Designing an antibody Fv against a bacterial carrier domain

The surface covered by this antibody Fv was a largely hydrophobic helical patch, bordered by loops bearing polar and charged side chains, on a bacterial carrier domain-containing protein. All structures and binding effects here were computed, not measured.

Target sequence: MEQKIIGIILHEVSELNEQLDHKVAIENGENAGLYGLTGVLDSLGLVTLIVAVEQAIEDELGLAISLADERAMSQKNSPFRTIGTLADYIVKVSQEEA

Starting Fv: VH: QVQLQESGPGLVKPSETLSLTCTVSGGSISEGIYLWGWIRQPPGKGLEWIGSIIVRIRTAYNPSLKSRVTISVDTSKNQFSLKMNSMTAADTAVYYCARLVLVGRSGGGLGSHHDGAYWGQGTLVTVSS VL: QSALTQPPSVSGAPGQRVAISCTGSSADIEELDEVHWYQQLPRTAPKLLIYGNSNRPSGVPDRFSGSQSGTSASLVITGLQPEDEADYFCQSHLFFPIIKVFGTGTKVTVL

Binder residues are marked HC (heavy chain) or LC (light chain), and unmarked residues belong to the target. Numbering runs sequentially along each chain. Each round edited the best design so far, called the parent.

Round 1 paired HC L102K with LC E34I and was predicted to reduce affinity sharply. In the parent, HC Leu102 in CDR-H3 lay against Ser43 and Leu44, while LC Glu34 in CDR-L1 hydrogen-bonded to Ser43. The variant could not be placed reliably. Either a charge beside Leu44 or the loss of the serine's polar partner could have been responsible.

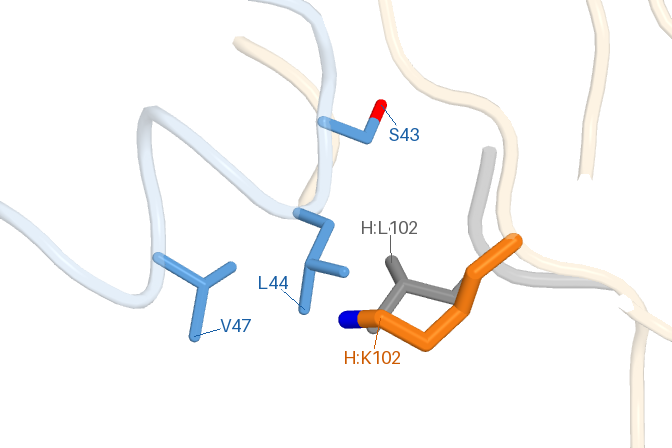
HC L102K overlaid on the parent's pose near Ser43, Leu44 and Val47, with the old side chain gray, the new one orange and target residues blue. Dashes in these pictures mark polar contacts in a single prediction; the text follows the consensus of the predictions, so the two can differ.

In round 2, with HC I57V in place, the modelled Fv engaged the target about as well as the parent did. This CDR-H2 position touched Val51 with either side chain, suggesting that isoleucine's extra methyl group added little. The parent stayed.

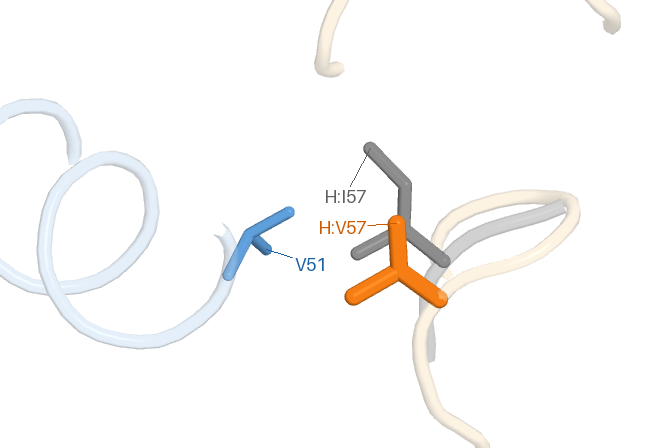
HC I57V beside target Val51.

In round 3, the HC L102S and HC G104M variant was predicted to bind far less tightly than the parent. No dependable pose emerged. Serine would give up leucine's hydrophobic contact, and methionine might crowd a spot where glycine had only grazed Asp42 and Leu44, but the effects could not be separated.

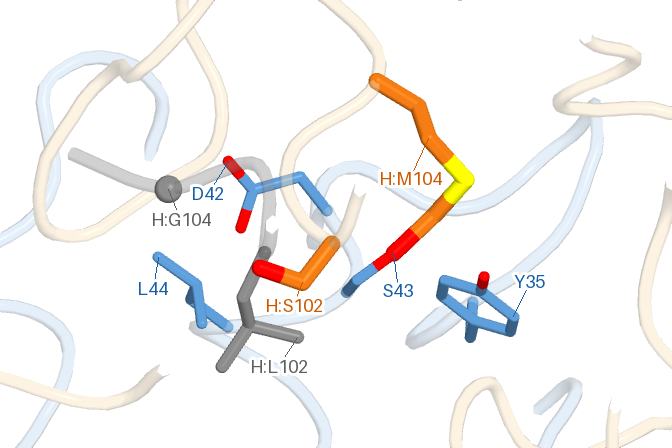
HC L102S and HC G104M near target Asp42, Ser43 and Leu44.

Round 4's HC G109R was predicted to be neutral for binding and was set aside. The CDR-H3 glycine had brushed Asp21, and arginine found no lasting partner. Elsewhere, new contacts with Met73, Thr48 and Leu37 accompanied losses at Ser74 and Gln75.

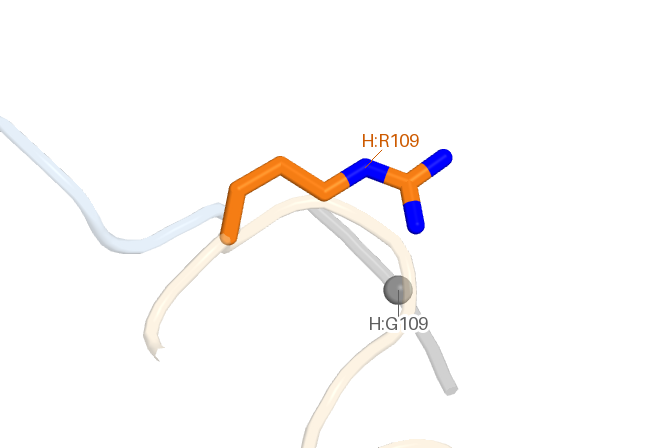
HC G109R, with the parent overlaid on the variant's pose.

Round 5 combined HC Y61P with HC L102H and was computed to be strongly affinity-reducing. HC Tyr61 in CDR-H2 had scarcely reached Glu70, and the variant's position was uncertain. Proline may have distorted the backbone, or histidine may have fitted poorly against Ser43 and Leu44.

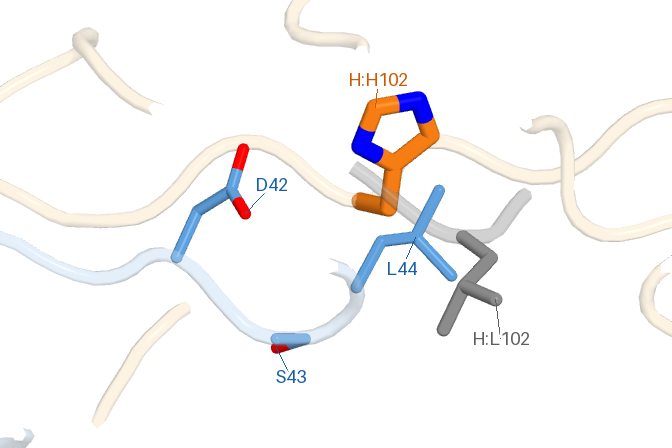
HC L102H near target Asp42, Ser43 and Leu44.

With HC R58S and LC F96I in round 6, predicted engagement roughly matched the parent's, and neither edit was kept. HC Ser58 in CDR-H2 lost arginine's salt bridge to Glu54 and hydrogen bond to Ser66, but bonded to the Ala68 backbone. In CDR-L3, LC Ile96 still touched Phe80 while exchanging Leu46 for Ala68, Asp69 and Ala72. Gains and losses may have cancelled.

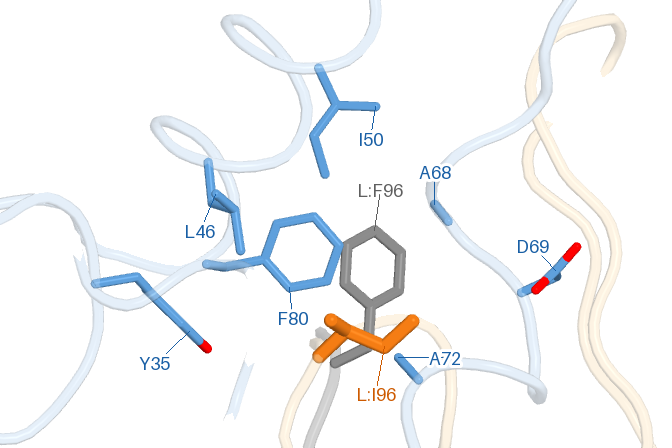
LC F96I among target Leu46, Ala68, Asp69, Ala72 and Phe80.

The round 7 variant, HC R105K with LC E30P, was expected to bind about as tightly as the parent, which was retained. HC Arg105 had bonded to Asp42 through its backbone, whereas lysine bonded to the backbones of Gly36, Gly39 and Leu41. Proline gave up LC Glu30's contacts, including a salt bridge to Arg81, perhaps offsetting any gain.

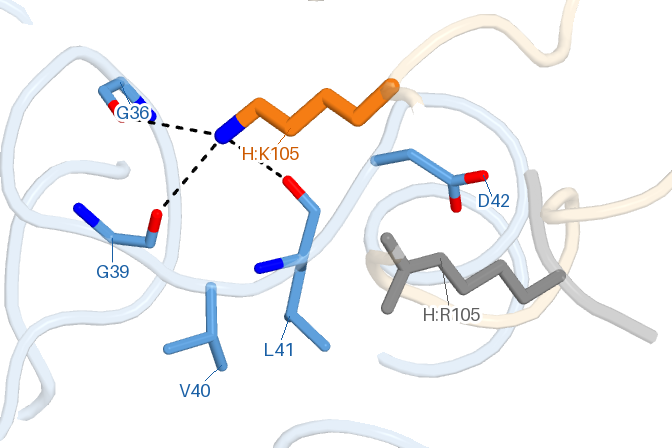
HC R105K near target Gly36, Gly39, Leu41 and Asp42, with the parent overlaid on the variant's pose.

In round 8, LC F95N with LC I99F was predicted to benefit binding. LC Phe95 had rested along Ala72 through Gln75. Asparagine kept most of that contact and added hydrogen bonds to Ser78 and the backbones of Met73 and Ser74. LC Ile99 had lacked a stable partner, whereas the larger phenylalanine reached Ala68, Asp69, Ala72 and Met73. Either CDR-L3 edit could have helped, and both were carried forward.

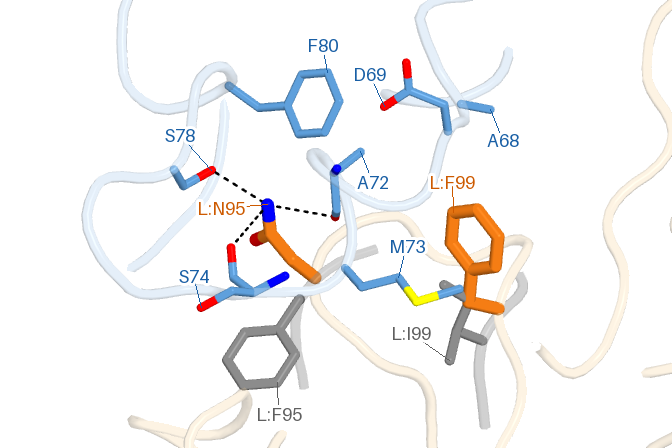
LC F95N and LC I99F near target Ala68, Asp69, Met73, Ser74 and Ser78.

Round 9 brought HC L102V and LC F96H, classed by prediction as strongly affinity-reducing. Valine retained Leu44 but lost Ser43. LC Phe96 had nestled among Leu46, Val47, Ile50 and Phe80, and histidine left all of them, sitting against Ala68, Ala72 and Met73. A more polar ring probably suited that hydrophobic cluster poorly, though the valine could share the blame.

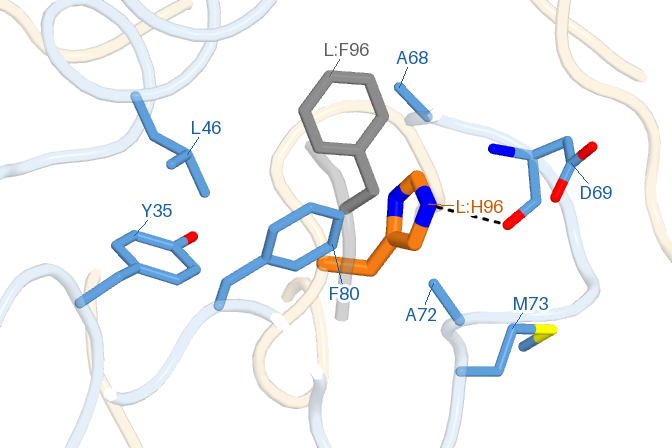
LC F96H among target Leu46, Ala68, Ala72, Met73 and Phe80.

With LC D28Y and LC F99V in round 10, the target was engaged worse in the model than by the parent. LC Tyr28 in CDR-L1 reproduced aspartate's contacts with Met73, Ser74 and Gln75. LC Val99 touched Glu70 and Met73 but lost Ala68, Asp69 and Ala72, making the smaller side chain the likelier cause.

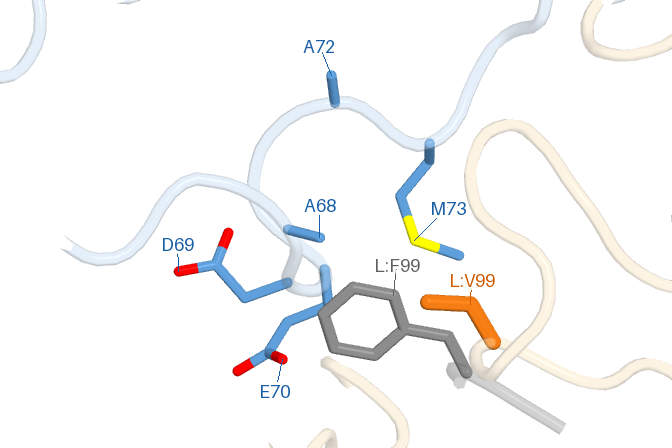
LC F99V near target Ala68, Asp69, Glu70, Ala72 and Met73.

In round 11, the LC F99N variant formed a weaker predicted complex than the parent. Of the ring's partners, asparagine kept only Met73. Made alone, this edit showed that the position mattered, probably because a broad nonpolar ring could span the surface from Ala68 to Met73.

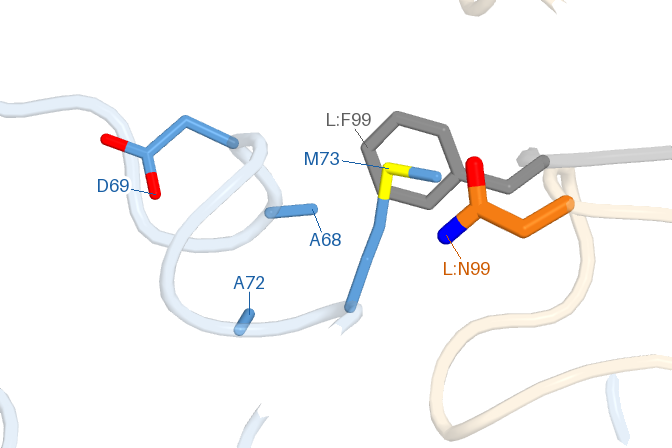
LC F99N near target Ala68, Asp69, Ala72 and Met73.

Round 12 tried LC F96I alone, and it was predicted to be detrimental to binding. Isoleucine held Ala68 and Phe80 but lost Leu46, Val47, Ile50 and Ala72. The same edit had been tolerated in round 6, alongside HC R58S and on an earlier parent. The ring had since become more extensively packed, so there may have been more to lose.

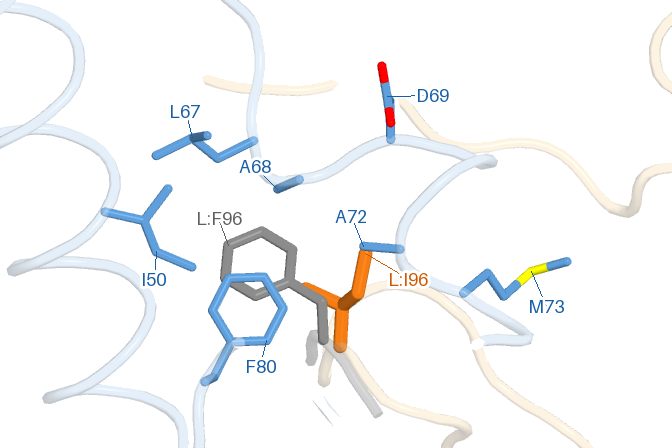
LC F96I among target Ile50, Ala68, Ala72 and Phe80.

Round 13's edit was HC S106N, and its predicted class was affinity-enhancing. The CDR-H3 serine had made no persistent contact. Asparagine lay against Leu20 and His22, hydrogen-bonded to the backbones of Asp21, His22 and Val40, and bonded to Asp42 through its own backbone. The longer amide side chain apparently reached exposed loop backbone that serine could not. This became the parent.

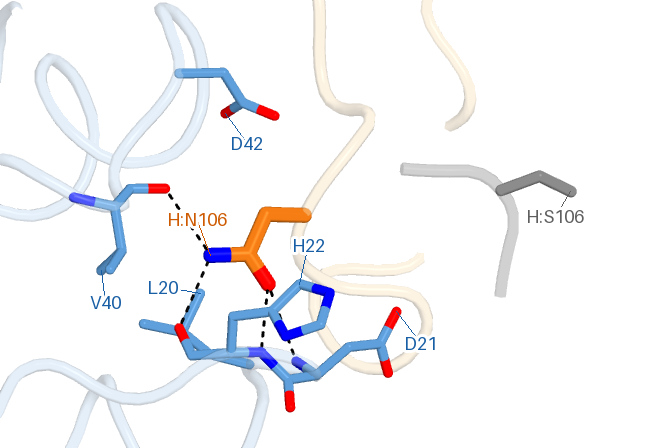
HC S106N near target Leu20, Asp21, His22, Val40 and Asp42, with the earlier binder overlaid on the new pose.

With HC G108R and LC D33I in round 14, modelled engagement surpassed the parent's. Glycine had only skimmed Gln19 and Asp21, while arginine formed a salt bridge with Asp21. In CDR-L1, isoleucine settled against Tyr35 and Gly36, where aspartate had had no regular partner. Charge pairing and nonpolar packing were both plausible contributors, and both edits were kept.

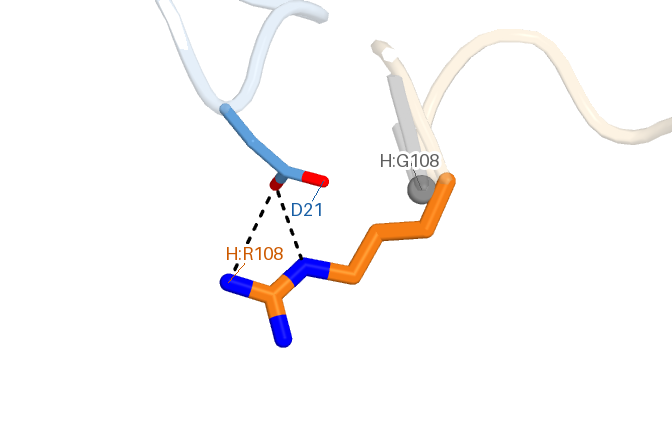
HC G108R beside target Asp21.

In round 15, the HC I33L and LC A27Q variant was predicted to bind about as tightly as the parent and was not adopted. Leucine met Leu44 from CDR-H1 just as isoleucine had, and glutamine, like alanine, hardly reached Lys76.

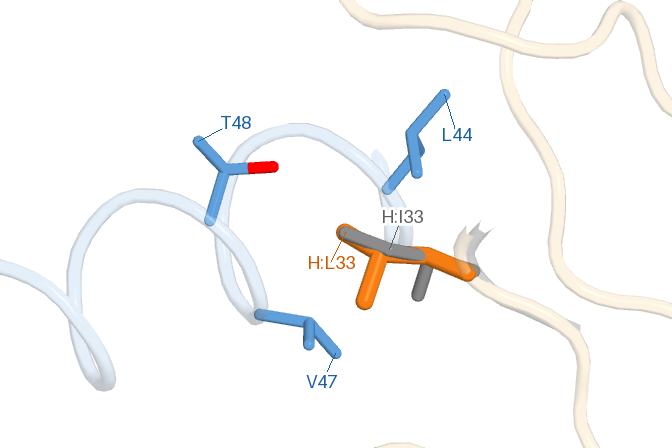
HC I33L near target Leu44, Val47 and Thr48.

Round 16's LC I33F was computed to be neutral for binding. The ring kept Tyr35 and Gly36 and added Leu37, but contacts with Lys76, Ser78 and Val47 slipped elsewhere. Extra bulk brought no evident advantage, so isoleucine stayed.

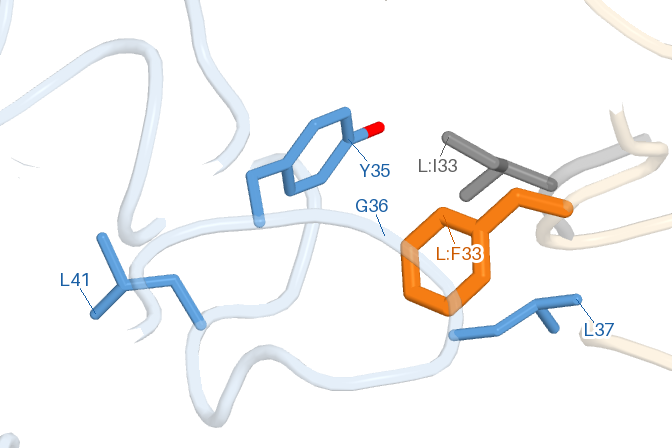
LC I33F near target Tyr35, Gly36 and Leu37.

Round 17 joined HC I33L with LC F99N and was predicted to be affinity-reducing. Leucine again preserved the Leu44 contact, while asparagine lost Ala68 and Asp69 and kept Met73. Together with rounds 11 and 15, this pointed to the missing ring as the cause.

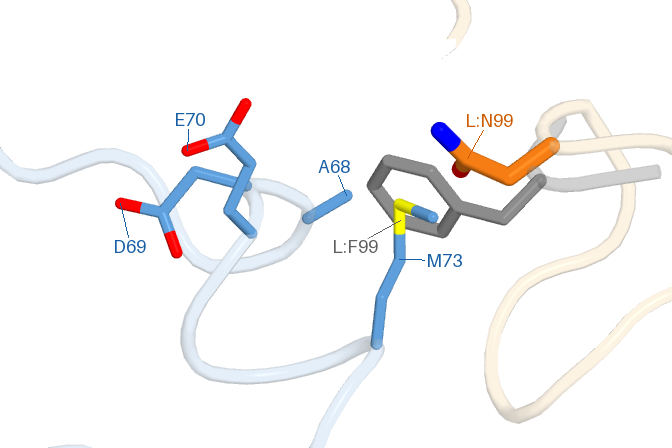
LC F99N near target Ala68, Asp69, Glu70 and Met73.

The best design overall came from round 14 and was predicted to bind far better than the starting Fv. It carried HC S106N, HC G108R, LC D33I, LC F95N and LC I99F.

Final Fv: VH: QVQLQESGPGLVKPSETLSLTCTVSGGSISEGIYLWGWIRQPPGKGLEWIGSIIVRIRTAYNPSLKSRVTISVDTSKNQFSLKMNSMTAADTAVYYCARLVLVGRNGRGLGSHHDGAYWGQGTLVTVSS VL: QSALTQPPSVSGAPGQRVAISCTGSSADIEELIEVHWYQQLPRTAPKLLIYGNSNRPSGVPDRFSGSQSGTSASLVITGLQPEDEADYFCQSHLNFPIFKVFGTGTKVTVL

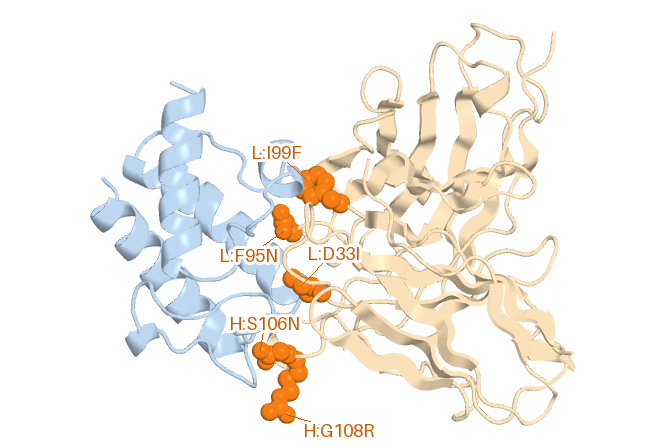
The final complex, with the target pale blue, the binder pale orange and side chains differing from the start as orange spheres.

For this target, the predictions favored a hydrophobic center: LC Phe96 against Leu46, Val47, Ile50 and Phe80, LC Phe99 across Ala68, Asp69 and Met73, and HC Leu102 on Ser43 and Leu44, beside the backbone hydrogen bonds of HC Val103. Around it, they favored an amide at HC position 106 to bond with loop backbone. An amide at LC position 95, a positive charge at HC position 108 facing Asp21, and a nonpolar residue at LC position 33 also fitted, though each entered as half of a pair.

The predictions argued against smaller or more polar replacements for the two phenylalanines in the improved interface. They also cautioned against changing HC Leu102, since every variant that did so fared far worse, although each carried a second edit. Conservative swaps at HC positions 33 and 57, or an arginine with no partner in reach, were tolerated but offered no predicted gain.